Mutations in a nanobody designed against a bacterial carbonic anhydrase

The target is a carbonic anhydrase from the Terrabacteria group: MNTLEMLEKRNQEFAVHQFTAGLPPVGTLKTMIISCVDARVDPAHILGLEPGDAMVIRSIGGRVTPATLQTISMLLSIGANPGNMTLIVLHHTQCGITRMVGKPDTLADYFQIDTAELATKAILDPRAAVAVDVAVLKTNPLTSEWDISGLVYDVNTGLVETVVAPDSL

The starting nanobody, numbered sequentially and not by an antibody scheme, is: EVQLVESGGGLVQPGGSLTLSCAASGFTLSENEDAWYRQAPGKKRELVAGIGRDGTIGYMDSVKGRFTISRDNAKNSVYLQMNSLRAEDTAVYYCATALLERGKVRYVWGQGTLVTVSS

Here is the predicted structure of the unmutated complex.
Amino acid sequence: MNTLEMLEKRNQEFAVHQFTAGLPPVGTLKTMIISCVDARVDPAHILGLEPGDAMVIRSIGGRVTPATLQTISMLLSIGANPGNMTLIVLHHTQCGITRMVGKPDTLADYFQIDTAELATKAILDPRAAVAVDVAVLKTNPLTSEWDISGLVYDVNTGLVETVVAPDSL
Amino acid sequence: EVQLVESGGGLVQPGGSLTLSCAASGFTLSENEDAWYRQAPGKKRELVAGIGRDGTIGYMDSVKGRFTISRDNAKNSVYLQMNSLRAEDTAVYYCATALLERGKVRYVWGQGTLVTVSS
């Protein structure tokens, strides 16, 4: 059985046992999660999301970049003014993006900045990276009025740490 | 007051070695991301090597196998051992820390130490 056939069989079990019709596309928690594509850190699994709970944006490194902001901008346009949301930056330990320290031109492209500005982006420490990215979101007009927080998932323990607490305490 | 102070720069011949040191005061290096950057005359500043809180280490490709970053927690210091030095390694070397306090990052920079690789 090839990978596609295996996944189609798993989907048939999902359709019978887990599927719920009529879920809202924005999600009942009014929450958007920004995270890495790393296979170990799917927010649905590590945060126990139910279908229809939250929107999840996944990308290489899970960083807040112009591409991330463009995705959010388009989601807001589709949602026709959904109101203020909860926005969670979720990074993780042992992220593959840390290996890109040896490729500064590629990192600069990824962030869409000059290589001299890479010093502002915190590459090797996910806790610092979360804080940098939350700060970007708090100053951007698209998201600055949202409830913005940041987590780091430890791939060795399975636990998240709050790095930036929600403003609402 | 937080501070980083570099030392160990100097004039060295091609193929030689140097050890750069960076001592921190007012904060703990091992709880943060620490890095060495360099800037050659007329060039942009570039990340040379870094060490994260969990000890994750990264190097720019051109220095892999020649440079080694390390951190001594007891001395609150980070080091860059530079071997097999080349003319293109000539630069001012800066120590930097992404200091995380209360969910915000403040970048702390040293004043730099000059490394000259010349015959």

All structures and binding effects described here are computed, and however plausible, none has been measured.

The first variant carries E33->L in CDR1, and predicted affinity rises sharply. Binder E33 lies against target A122, L124 and D125 and hydrogen bonds to the backbone of the last two. Leucine gives up those bonds but keeps the same neighbours. A nonpolar side chain probably suits A122 and L124 better, and it avoids burying a carboxylate beside the acidic D125. This variant becomes the parent sequence.

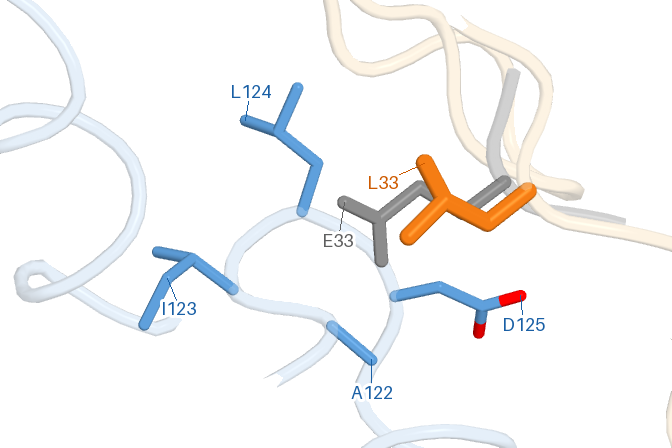
E33->L beside target A122, I123, L124 and D125, with the old side chain in gray, the new one in orange and target residues in blue. Dashes in these pictures mark polar contacts in a single prediction; the description keeps to bonds found in a majority of the models.

With G50->W in CDR2, the nanobody is predicted to bind far worse. G50 only grazes target L124, and the tryptophan variant cannot be placed reliably on the target. There is likely no room for an indole ring where the glycine approaches the surface, and G50 is retained.

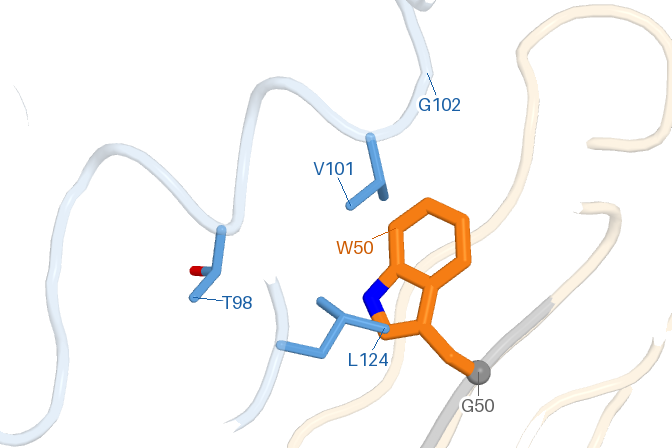
G50->W laid onto the parent's pose, with target T98, V101, G102 and L124.

The CDR2 mutation T56->I leaves predicted affinity about the same. Both side chains rest against target T98. Both are also branched at the beta carbon, so the contact may depend more on shape than on the threonine hydroxyl. The parent sequence keeps T56.

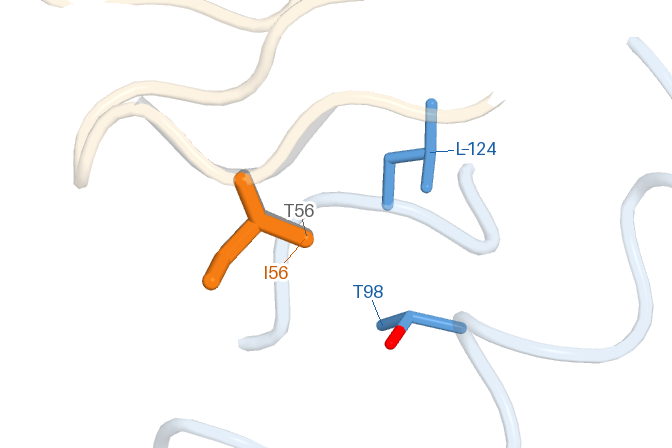
T56->I with target T98 and L124.

The variant with E31->L in CDR1 is expected to be a much weaker binder. E31 makes only marginal contact with target R127, yet with leucine no dependable binding mode emerges. So slight a contact does not explain the loss, although a longer-range attraction between the acid and the arginine may contribute. The mutation is dropped.

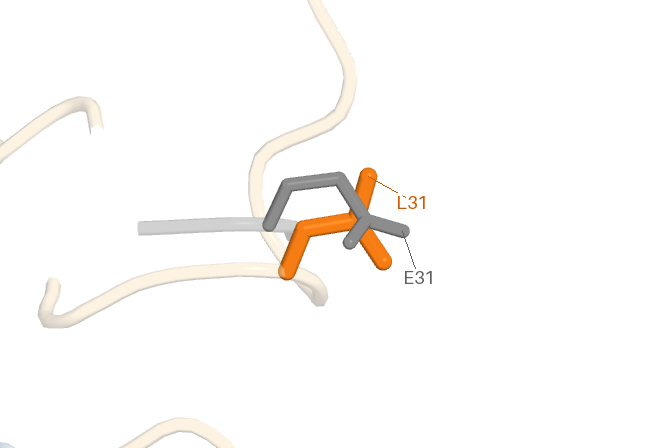
E31->L, with no target residue close enough to be drawn.

D34->N, also in CDR1, makes no appreciable difference to predicted binding. Neither residue holds a steady contact with the target, which is consistent with this charge mattering little to the interface. D34 stays.

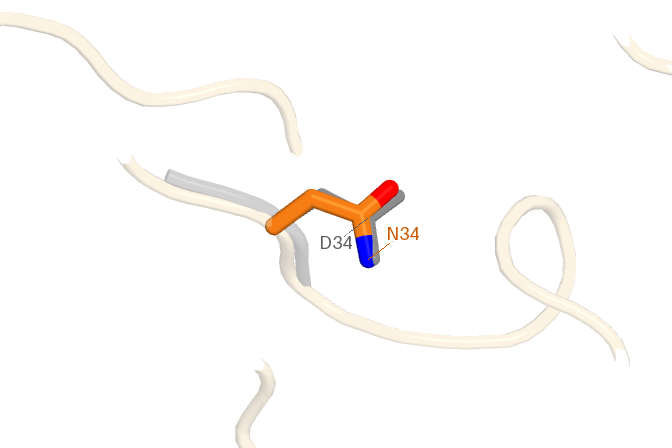
D34->N, with no target residue near enough to appear.

The next variant combines G103->K and Y107->L in CDR3, and predicted affinity falls steeply. In the parent, G103 brushes target A131, V163 and V164, while Y107 lies on target A119 and T120 and hydrogen bonds to the A119 backbone. The variant has no well-defined placement. Lysine may crowd a nonpolar patch, and leucine may cover less surface than the ring, but the two effects cannot be separated. Neither mutation is kept.

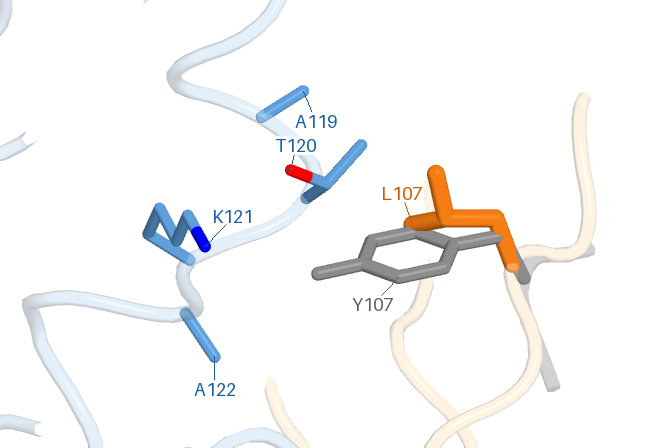
Y107->L laid onto the parent's pose, with target A119, T120, K121 and A122.

Together, E31->D in CDR1 and R53->H in CDR2 give a variant that is predicted to bind better. Position 31 remains acidic and keeps its glancing contact with target R127. The contacts change more at position 53, where the binder's arginine presses against R127 and brings two positive charges together. Histidine still contacts R127, but it also lies against target D125 and hydrogen bonds to it through both backbone and side chain. Relief of repulsion and the new bonds are plausible causes, though this variant alone cannot divide the credit. Both mutations enter the parent sequence.

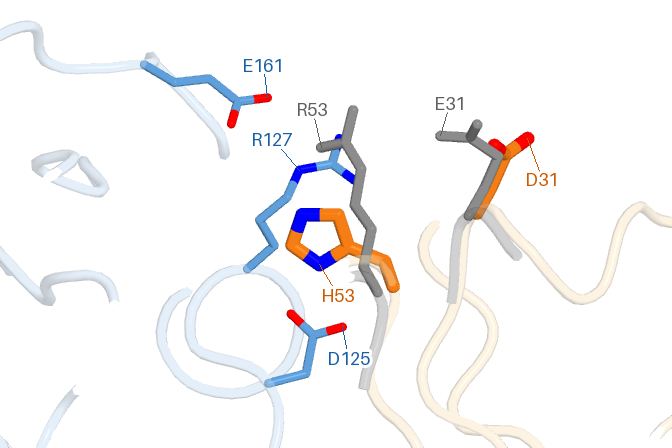
R53->H and E31->D with target D125, R127 and E161.

Predicted affinity falls with the reversion H53->R, which leaves D31 in place. The hydrogen bonds and packing with target D125 disappear, and the arginine again sits close to the like charge of target R127. This comparison isolates position 53 and shows that histidine contributes in its own right, probably as a mostly neutral hydrogen-bonding partner. H53 is retained.

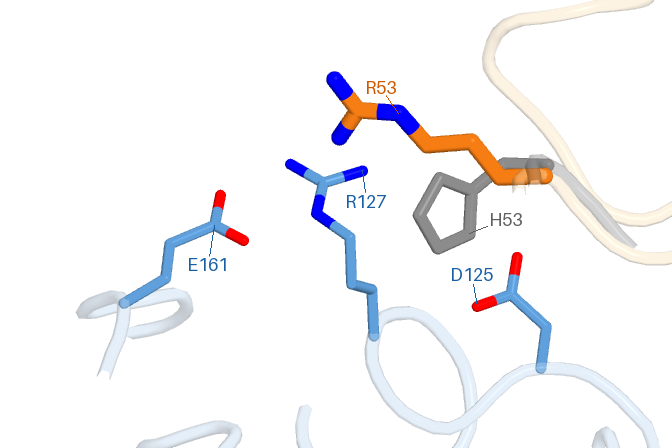
H53->R with target D125, R127 and E161.

A variant carrying G103->M and Y107->M is predicted to bind much worse. The parent's G103 skims target A131, V163 and V164, and its Y107 contacts target A119 and T120, hydrogen bonding to the backbone of both. With two methionines, the modelled complex is unreliable. Neither new residue is charged, so added bulk at 103, loss of the ring at 107, or both may be responsible. The parent sequence is unchanged.

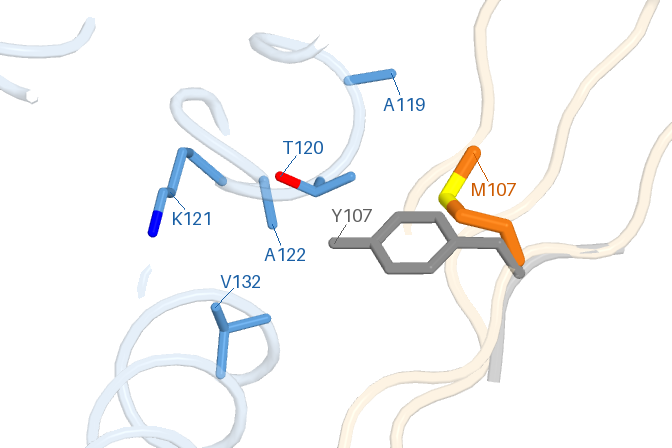
Y107->M laid onto the parent's pose, with target A119 to A122 and V132.

Restoring glutamate through L33->E causes a large fall in predicted affinity. E33 keeps the contacts with target A122, L124 and D125 and adds hydrogen bonds to the backbone of I123, L124 and D125. Elsewhere, binder Y59 and Y107 gain bonds to the backbone of target G102 and A122, respectively, while binder H53 loses its backbone bond to D125. The added bonds apparently do not repay the cost of stripping water from a carboxylate, and L33 stays.

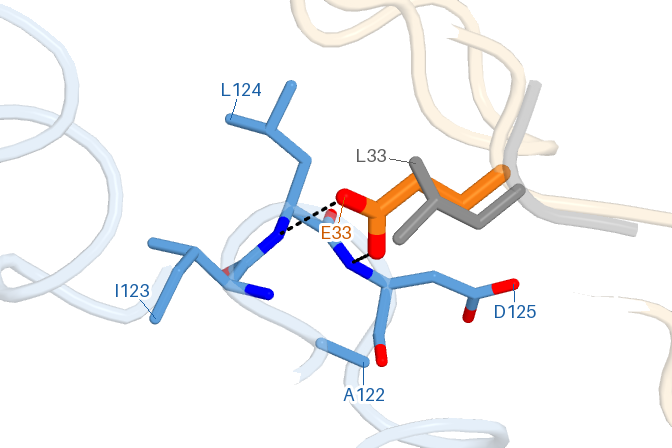
L33->E with target A122, I123, L124 and D125.

The Y107->F variant is expected to be a stronger binder. Tyrosine contacts target A119 and T120 and hydrogen bonds to their backbone, whereas phenylalanine keeps only the contact with T120. These losses do not account for the gain. One possibility is that the ring supplies the useful packing, while the hydroxyl costs more to bury than its bonds return. F107 joins the parent sequence.

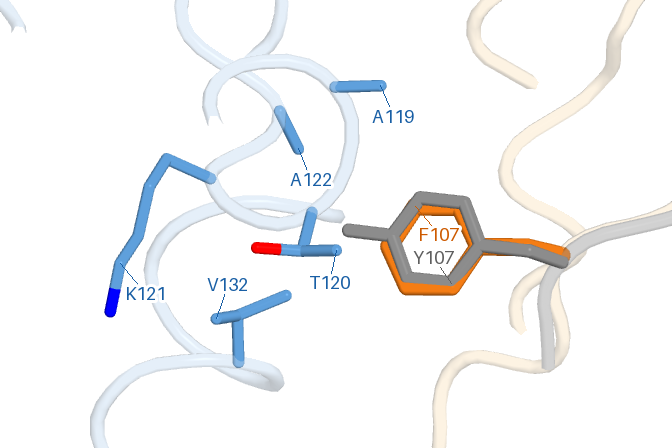
Y107->F with target A119, T120, K121, A122 and V132.

When G58->W in CDR2 is paired with F107->N in CDR3, predicted affinity falls a long way. In the parent, G58 lightly contacts target V101 and L124, and F107 rests on target T120. The variant finds no convincing position on the target. Tryptophan may be too large for the gap, and asparagine too small and polar to replace the ring, but either change could dominate. Both are discarded.

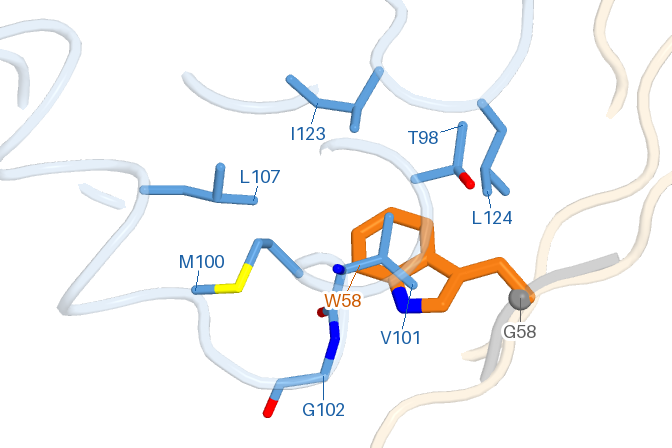
G58->W laid onto the parent's pose, with target residues including T98, V101, G102 and L124.

L33->E, now made in the parent containing F107, is again predicted to bind far worse. As before, glutamate lies against target A122, L124 and D125 and bonds to the backbone from I123 to D125. The preference for leucine thus holds with either aromatic residue at 107, supporting the inference that this patch disfavors a buried negative charge. L33 is kept.

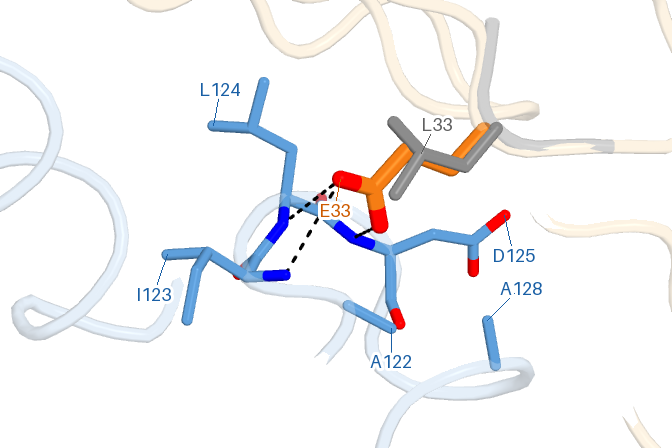
L33->E with target A122 to D125 and A128.

The combination of N32->H in CDR1 and H53->Y in CDR2 is expected to give a weaker binder. Position 32 stays at the fringe of target D125. Y53 keeps the backbone hydrogen bond to D125 and spreads over target D125, P126 and R127, but it lacks the side-chain bond that histidine makes. Binder L33 gains a backbone bond to D125, and binder F107 gains contact with target A119. The lost histidine bond may outweigh these additions, although an effect of H32 cannot be excluded. The parent sequence stands.

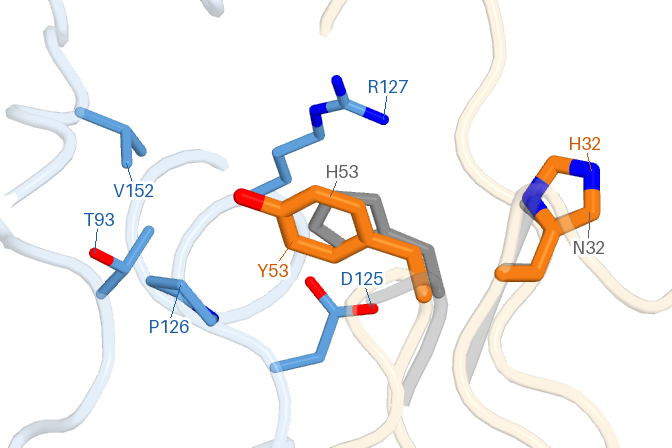
H53->Y and N32->H with target T93, D125, P126, R127 and V152.

With F107->T alone, predicted affinity falls sharply. Phenylalanine sits against target T120, whereas the threonine variant yields no trustworthy complex. Here the loss belongs to position 107, where a short, polar side chain probably cannot fill the space of the ring. The mutation is not carried forward.

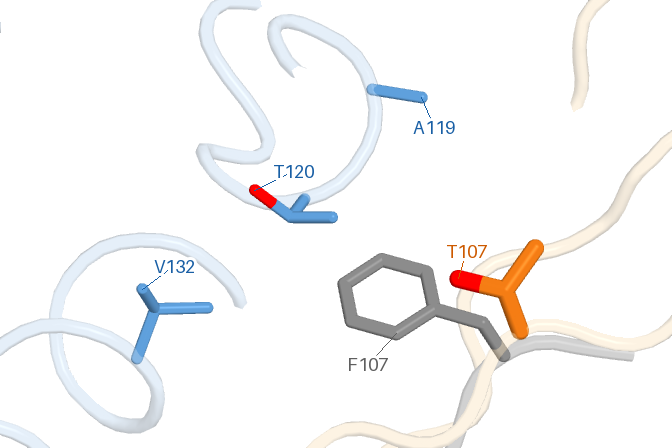
F107->T with target A119, T120 and V132.

The best design overall carries E31->D, E33->L, R53->H and Y107->F. Its interface is modelled with confidence, and it is predicted to bind far better than the starting nanobody.

Its sequence is: EVQLVESGGGLVQPGGSLTLSCAASGFTLSDNLDAWYRQAPGKKRELVAGIGHDGTIGYMDSVKGRFTISRDNAKNSVYLQMNSLRAEDTAVYYCATALLERGKVRFVWGQGTLVTVSS

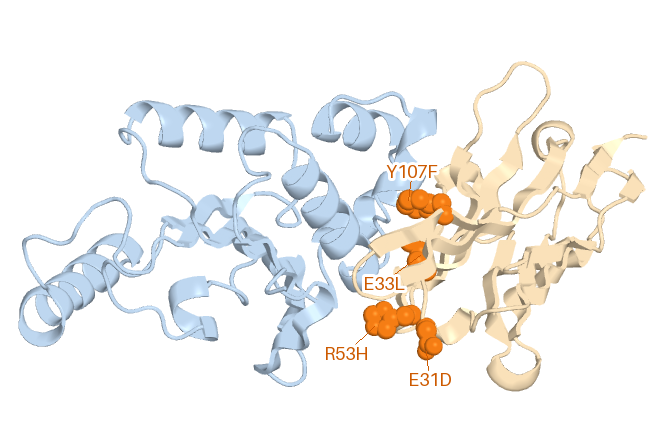
The whole final complex, with the target in pale blue, the binder in pale orange and the side chains that differ from the start as orange spheres.

Against this target, the predictions favor a nonpolar side chain at binder position 33, where leucine meets target A122, L124 and D125. At 53 they favor histidine, which bonds to target D125 without placing a full positive charge beside R127. At 107 they favor an aromatic ring against target T120, with phenylalanine ahead of tyrosine. Position 31 appears best kept acidic. The backbone of D31 bonds to target R127 in the final model, but an advantage of aspartate over glutamate is not established.

The rest of the modelled interface is untested by mutation. In CDR3, L100 meets target R127 and V163, and V105 meets target A128 and V132. In the framework, Y37 and W109 contact target A119, L47 contacts target V101, and K44 and D61 form salt bridges with target D114 and K103, respectively.

The predictions disfavor glutamate at binder position 33, arginine at 53, leucine at 31, tryptophan at 50 and threonine at 107. Enlarging G58 or G103 is also suspect, although those mutations occur only alongside loss of the ring at 107. At both 33 and 107, nonpolar packing is favored over extra hydrogen bonds to the target's backbone.